The target is an SIS domain-containing protein from Jeotgalicoccus.

Target sequence: MLDRTLTAQLLDSVHKAVNILVDSNHIYLTGSRPYRPLAMYMETLILEFEPRVNQLAMDTDSILDRTLLLDKEDAIVLISFSPYAKSMIDVAETAYEKGVPLILITDELSNPMSQYAKVILKVEASTKHFTVVSIISIIEALVVEYGSRLAPQSGENVEALASILEEKKYLIGEDTKTKFKE

Starting minibinder sequence: DFEAIIRDIKRILDEAERKGSDPDQVRDFRQNFKVLLEMLREAEGDPAARRRVYRYLRLFQLVVQEELRSQ

A model of the two together, with the target as the first chain:
Amino acid sequence: MLDRTLTAQLLDSVHKAVNILVDSNHIYLTGSRPYRPLAMYMETLILEFEPRVNQLAMDTDSILDRTLLLDKEDAIVLISFSPYAKSMIDVAETAYEKGVPLILITDELSNPMSQYAKVILKVEASTKHFTVVSIISIIEALVVEYGSRLAPQSGENVEALASILEEKKYLIGEDTKTKFKE
Amino acid sequence: DFEAIIRDIKRILDEAERKGSDPDQVRDFRQNFKVLLEMLREAEGDPAARRRVYRYLRLFQLVVQEELRSQ
Repeated sequence: MLDRTLTAQLLDSVHKAVNILVDSNHIYLTGSRPYRPLAMYMETLILEFEPRVNQLAMDTDSILDRTLLLDKEDAIVLISFSPYAKSMIDVAETAYEKGVPLILITDELSNPMSQYAKVILKVEASTKHFTVVSIISIIEALVVEYGSRLAPQSGENVEALASILEEKKYLIGEDTKTKFKE
Repeated sequence: DFEAIIRDIKRILDEAERKGSDPDQVRDFRQNFKVLLEMLREAEGDPAARRRVYRYLRLFQLVVQEELRSQ
């Protein structure tokens, strides 16, 4: 159904993006105003297993100042689609100048931010406007692959985590007990 | 609640069309919405799939609100 969003070329780019995330000390997420909910969604997913993730800034006025505080040990995921906001172009340029790896989720491989991105994840659209479902799929692919790399023996790690959660449910009470196995 | 989210998305798209928002953009959002509704229909009887579609509908609602109501 949505599997065509994850073509072989896109999957290669997802793997490259995840290599950047794994190597980073802290992940910063941002996007132009319509896509901020999607950047916040990605943060929510990553926080399930990795606390070193935040939104880059809560508002456009401070976003560039925040970018200036990052360094080559950080990474930025930036969601920007045509028409390309100047604030996002400025973030991308500043990140590049500071050596901060940038993962760009966008609609065209050739755009004002392309030269500043370490990896570009192109979202295919059937019309001139983007497909929200396709962006969600790419976010989820990034997070699933990232999480799998952080838990190299996932079967053993899952069992250990499940044991800890069961113990904590025992301390917290009945209302969390039935949700443990979900 | 699925019904509430679906009703809200329909209302936002209908209002954008009445206000003369970009008809190509509204058409594309309606196409996206149809995809989500088909996913919901196909998720019948599958609780994990229904939870995933609920998240997608909620995220779609937020994007549409930001893109169309701020115009």

No experiment stands behind the structures or binding outcomes described here; all are computed predictions.

Problem: Give a verdict on D24N/L59F against the starting design, the first reference: is predicted binding tighter, looser, or the same?

Solution: Far looser. In the reference, binder D24 on helix 2 forms a salt bridge with target K128, while binder L59 on helix 3 rests against target L38, Y41 and I136. The variant cannot be placed reliably on the target. Losing the charge or crowding that hydrophobic patch could be responsible, but the effects cannot be separated. Neither mutation is kept.

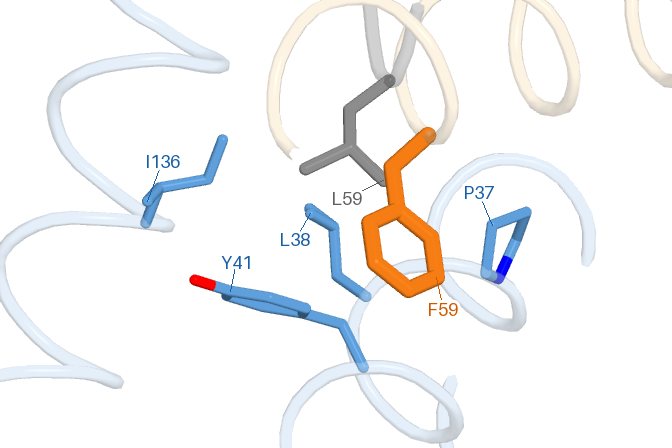
L59F is shown with the old side chain in gray, the new one in orange, and target P37, L38, Y41 and I136 in blue. Throughout, dashed lines are the polar contacts of just the one model drawn; the text follows the consensus of the predictions, so the two can differ.

Problem: Is E42Y predicted to leave the target bound more firmly than the reference does?

Solution: No, less firmly. Binder E42, on helix 2, has no stable contact with the target, and with tyrosine there the binding arrangement becomes uncertain. The contacts do not explain the loss, and E42 stays.

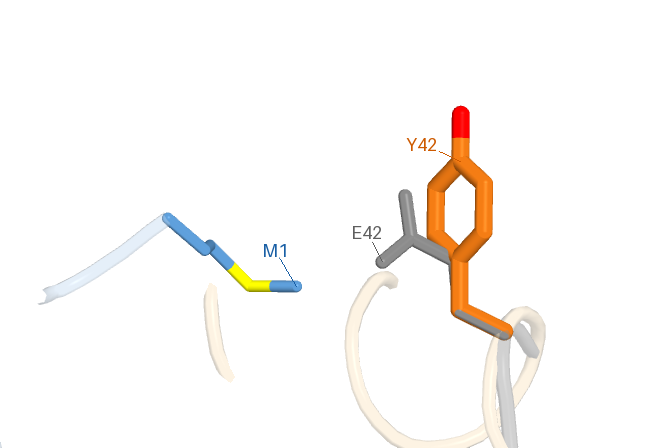
E42Y is overlaid on the earlier design's pose, near target M1.

Problem: Would the F29W variant be expected to bind less well than the reference?

Solution: No, it is expected to bind better. Neither ring at this helix 2 position touches the target consistently, and binder D28 even loses a hydrogen bond to target H129, so the contacts offer no clear reason for the gain. F29W joins the reference.

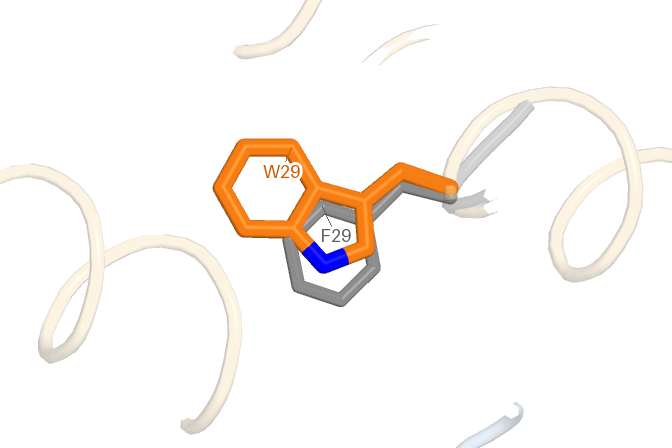
F29W is shown with the old binder overlaid on the new pose and no target residue close enough to draw.

Problem: How would you describe the impact of D28Q on predicted binding?

Solution: Negative, most likely. Binder D28, on helix 2, hydrogen-bonds to target T127 and lies against H129. Glutamine touches target H129 and T131 but lacks that hydrogen bond. The binder also shifts, and its R52 loses a salt bridge to target E167. The shorter, charged side chain may suit this target loop better, and D28 is retained.

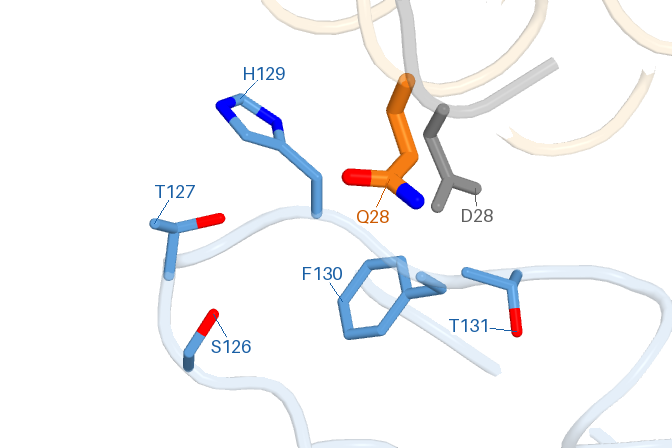
D28Q is shown beside target S126, T127, H129, F130 and T131.

Problem: Is modelled binding impaired by N32D?

Solution: Not at all; it is enhanced. Binder N32, on helix 2, sits against target T131 and hydrogen-bonds to the backbone of V132 and V133. Aspartate keeps the T131 contact and the V132 bond. As the binder moves, its D28 meets target K128, while its Q25 leaves target H129 and its R52 loses the salt bridge to target E167.

Target V132 and V133 begin a helix, where exposed backbone NH groups commonly welcome a negative charge, which may explain the gain. N32D is carried forward.

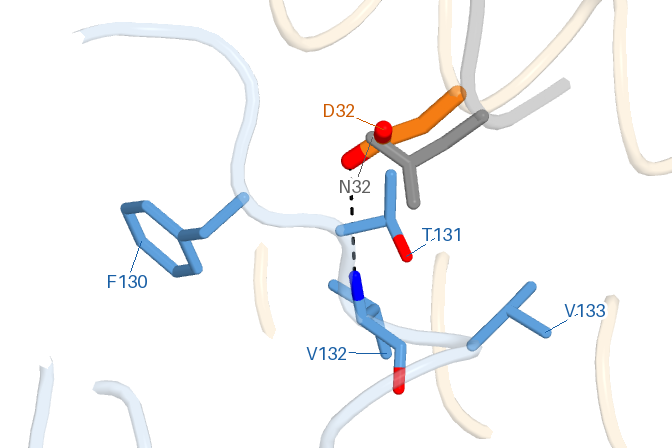
N32D is shown with target F130, T131, V132 and V133.

Problem: If we swap in D32T, is the binder predicted to hold the target any differently?

Solution: Yes, its hold weakens. Threonine gives up aspartate's contacts with target T131 and V132 and bonds to the backbone of H129 instead. In the shifted pose, binder E66 gains contact with target R33, but binder D28 leaves target K128. A neutral, branched side chain seems a poorer partner for the start of the target helix, and D32 stays.

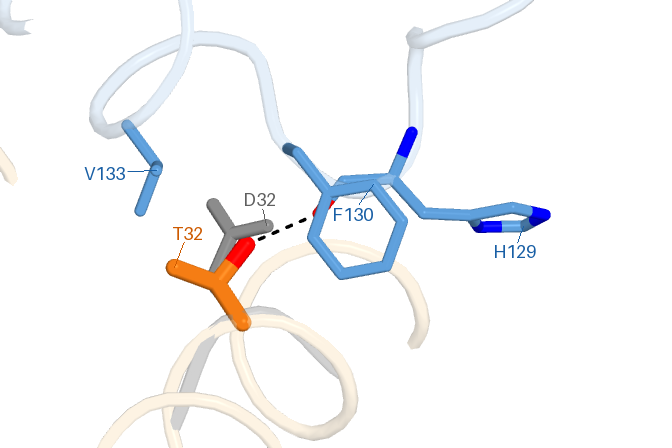
D32T is shown in an overlay with target H129, F130 and V133.

Problem: Give a verdict on F60L: tighter, looser, or the same predicted binding?

Solution: Much tighter. Both side chains, on helix 3, touch target V132, but with leucine the binder settles differently. Binder W29 now reaches target P34, and binder D32 presses against target V132 and bonds to the V133 backbone. Binder D28 and E67 lose touch with target K128 and P34, respectively. The smaller hydrophobic residue plausibly lets helix 2 seat more closely. F60L enters the reference.

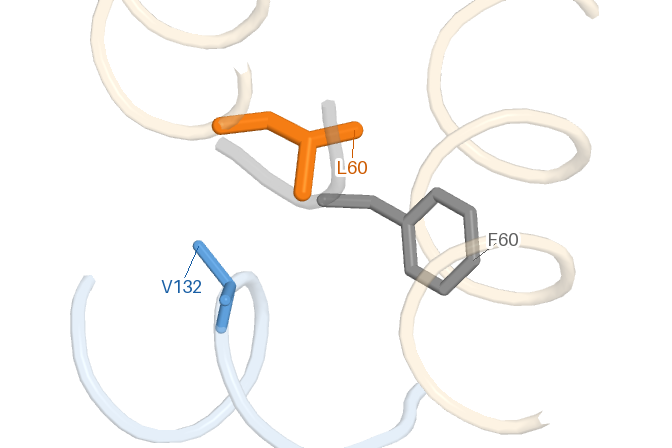
F60L is shown next to target V132.

Problem: I'm curious whether R52L leaves the modelled target bound more firmly than the reference does.

Solution: No, far less firmly. Arginine and leucine at this helix 3 position both only graze target E167. Binder D32 loses its bond to the target V133 backbone, although binder E67 regains target P34. Removing a positive charge near a glutamate may matter, but so faint a contact does not fully explain so large a loss. R52 stays.

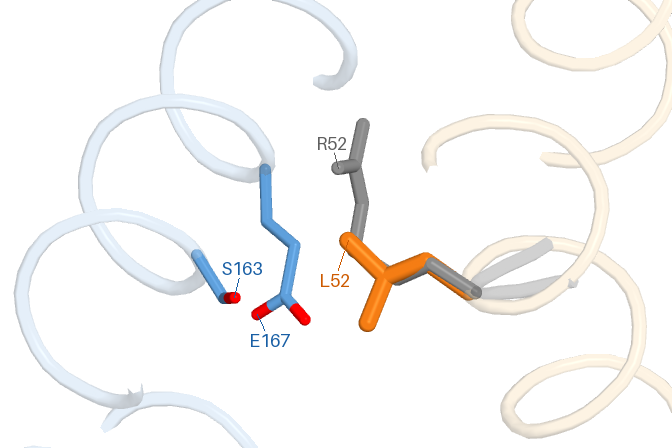
R52L is shown in an overlay with target S163 and E167.

Problem: Would the R51K variant be predicted to bind less well than the reference?

Solution: No, about as well. Neither residue at this helix 3 position has a lasting contact with the target, and the positive charge is conserved, which probably accounts for the tolerance. The reference keeps R51.

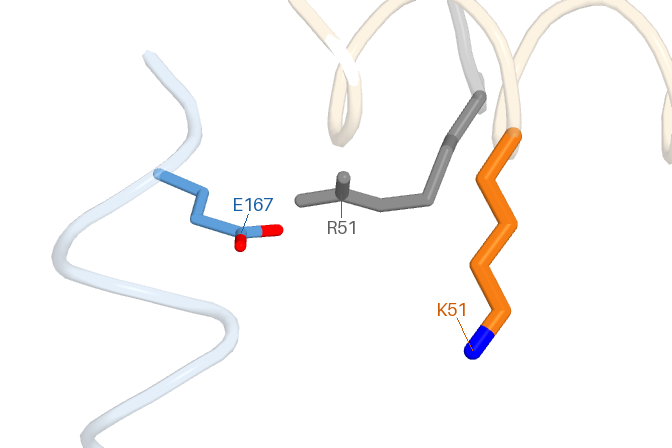
R51K is shown with target E167.

Problem: What impact does L60H have on computed binding?

Solution: Strongly negative, most likely. Binder L60 rests on target V132, whereas histidine finds no stable partner. The pose changes, undoing the packing of binder W29 against target P34 and of binder D32 against target V132, both of which arrived with leucine. Together with the phenylalanine result, this suggests that the site prefers a modest aliphatic side chain to a ring, whether polar or not. L60 remains.

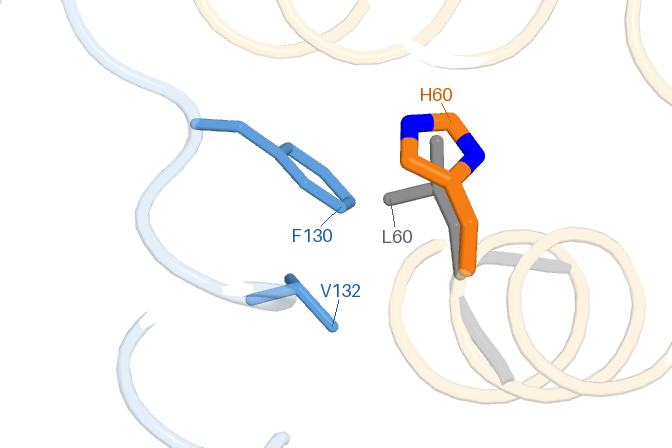
L60H is shown beside target F130 and V132.

Problem: Is predicted binding impaired by R52K?

Solution: No, it is preserved. Lysine lies against target E167, which arginine only brushes, while binder D32 loses contact with target F130. Since lysine is tolerated and leucine is not, positive charge, or at least polarity, appears to matter more here than arginine's shape. The reference keeps R52.

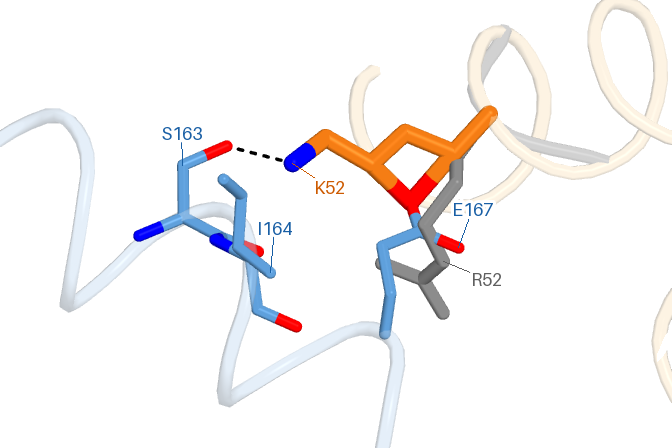
R52K is shown in an overlay with target S163, I164 and E167.

Problem: With R55Y swapped in, does the modelled binder hold the target any differently?

Solution: Yes, it holds on less well. In the reference, binder R55 on helix 3 forms a salt bridge with target E167. Tyrosine trades this for packing against target Y41, and binder D32 loses contact with target F130. The aromatic contact apparently does not repay the lost charge pairing, so R55 stays.

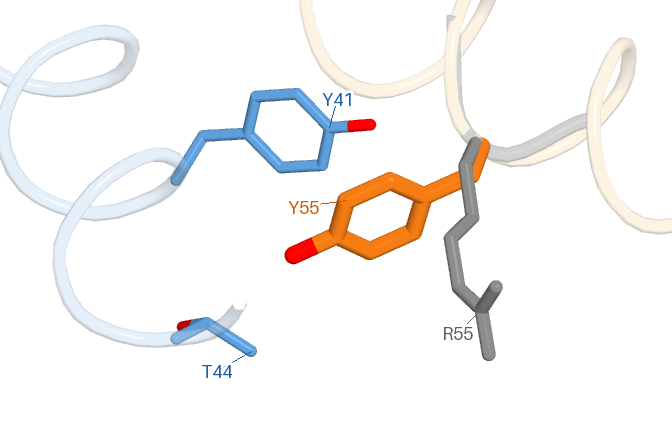
R55Y is shown in an overlay with target Y41 and T44.

Problem: What is the verdict on V63I: is computed binding tighter, looser, or the same?

Solution: Looser. Binder V63, on helix 3, nestles among target P34, Y35, L38 and V132. Isoleucine keeps these and adds P37, and binder R52 gains a salt bridge to target E167. However, binder D32 loses its bond to target V133, and binder L60 and E66 come away from target V132 and P37, respectively. The extra carbon may overfill a snug site at its neighbours' expense. V63 is retained.

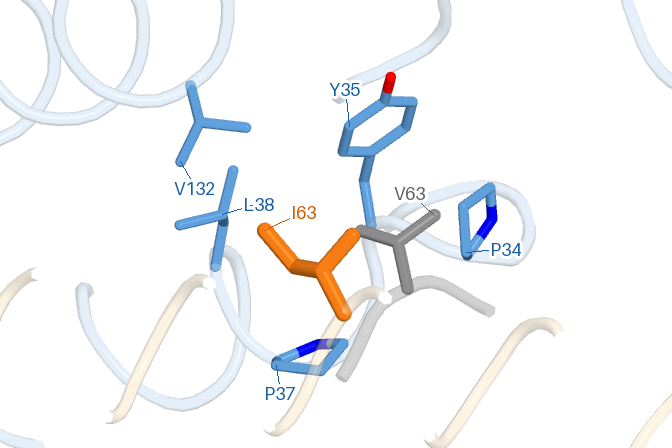
V63I is shown among target P34, Y35, P37, L38 and V132.

Problem: Is Q25M expected to leave the target bound more firmly than the reference does?

Solution: Yes, more firmly. Binder Q25, on helix 2, only skims target Y35, and methionine lightly touches both P34 and Y35. Nearby, binder W29 gains packing against target Y35. A less polar neighbour may help the tryptophan settle on these rings, making the benefit largely indirect. Q25M is carried forward.

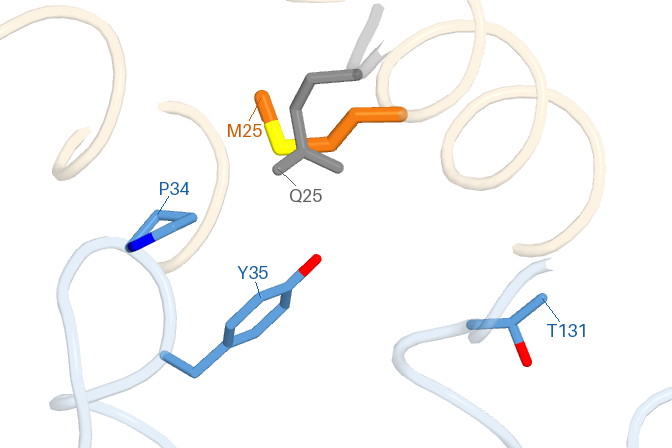
Q25M is shown with target P34, Y35 and T131.

Problem: Would the Q31G/E66W variant be predicted to bind less well than the reference?

Solution: No, it is predicted to bind better. On helix 2, binder Q31 has no regular target contact, while glycine just reaches target H129 and F130. On helix 3, binder E66 lies along target R33, P34 and P37 and forms a salt bridge with R33. Tryptophan gives up that bridge but extends the packing to target R36 and M40. Binder D22, in a loop, also meets target P83. This variant alone cannot assign the credit, and both mutations join the reference.

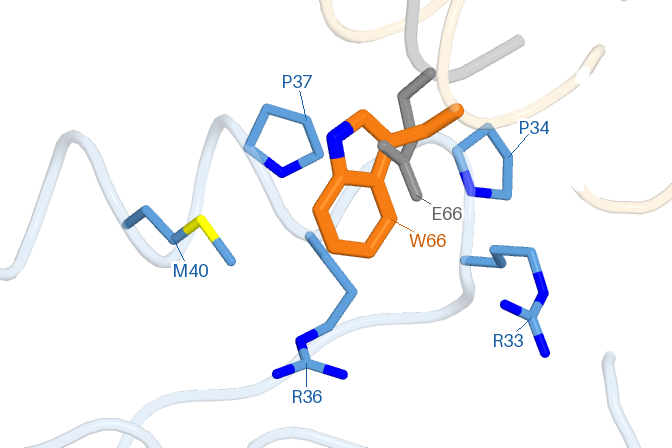
E66W is shown with target R33, P34, R36, P37 and M40.

Problem: How would you describe the impact of D32E on modelled binding?

Solution: Very negative, most likely. Binder D32 fits against target F130 through V133 and hydrogen-bonds to the backbone of T131, V132 and V133. Glutamate preserves those bonds but packs only against F130 and V132, and the binder shifts.

Binder D22 leaves target P83, binder D28 leaves target F130, and binder W29 loses a hydrogen bond to target Y35. New links from binder R55 to target E140 and from the binder S70 backbone to target R33 do not compensate. With charge unchanged, the likely cause is extra length displacing helix 2. D32 stays.

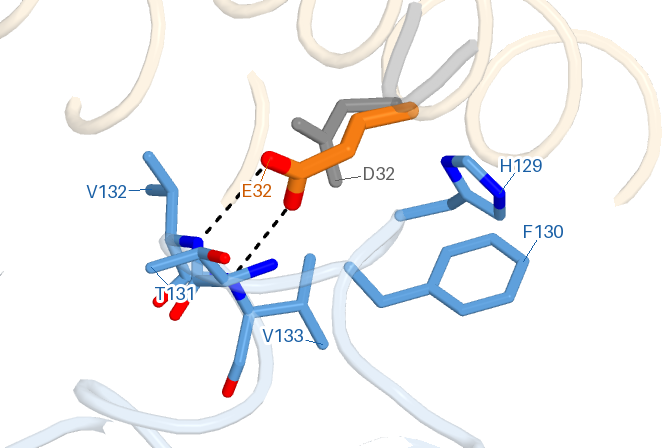
D32E is shown in an overlay with target H129, F130, T131, V132 and V133.

Problem: Is predicted binding impaired by W66E?

Solution: No, it is about the same. Glutamate still lies along target R33, P34 and P37, though it misses tryptophan's contacts with R36 and M40, and binder D22 leaves target P83. Because this variant undoes E66W while keeping G31, it suggests that Q31G supplies much of the pair's gain, perhaps by making room beside the target loop. The reference keeps W66.

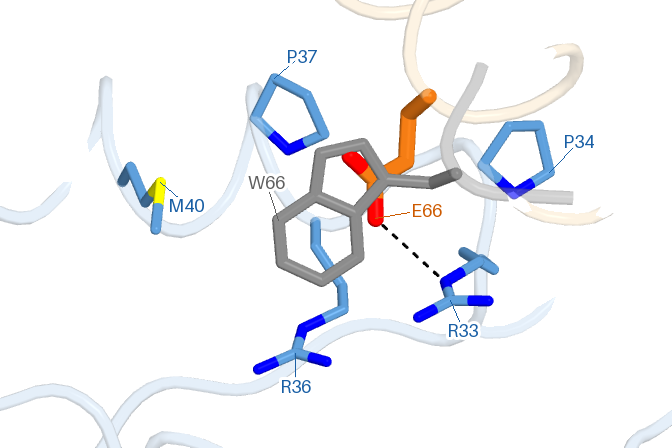
W66E is shown with target R33, P34, R36, P37 and M40.

The best design overall carries Q25M/F29W/Q31G/N32D/F60L/E66W and is predicted to bind far better than the start, with a confidently modelled interface.

Final sequence: DFEAIIRDIKRILDEAERKGSDPDMVRDWRGDFKVLLEMLREAEGDPAARRRVYRYLRLLQLVVQWELRSQ

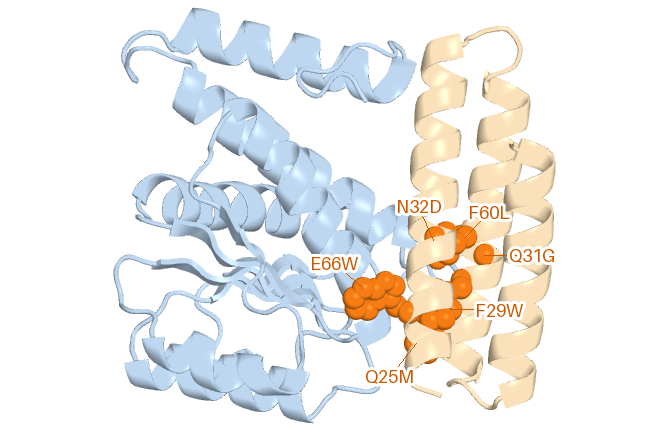
The final complex is shown with the target in pale blue, the binder in pale orange, and side chains that differ from the start as orange spheres.

Against this target, the predictions favor a short acidic anchor beside a closely fitted hydrophobic patch. On binder helix 2, the anchor is D32, which bonds to the backbone of target T131, V132 and V133, supported by binder D28 on the adjoining target loop. They also favor tryptophan at binder position 29 against target P34 and Y35, methionine nearby at 25, and probably glycine at 31.

On helix 3, they favor modest aliphatic side chains: binder L59 against target L38, Y41 and I136, binder L60 against target V132, and binder V63 among target P34, Y35, L38 and V132. Positive charge is preferred at binder positions 52 and 55, near target E167, while position 66 accepts tryptophan or glutamate. Binder V35, L36, Y56 and L62 also line the interface, but their alternatives are untested.

The changes to avoid, by these predictions, are lengthening or neutralizing the binder's aspartates at 28 and 32, placing a ring at 60, enlarging 63, and removing the positive charge at 52 or 55. E42Y and the D24N/L59F pair are also disfavored, for less clear reasons.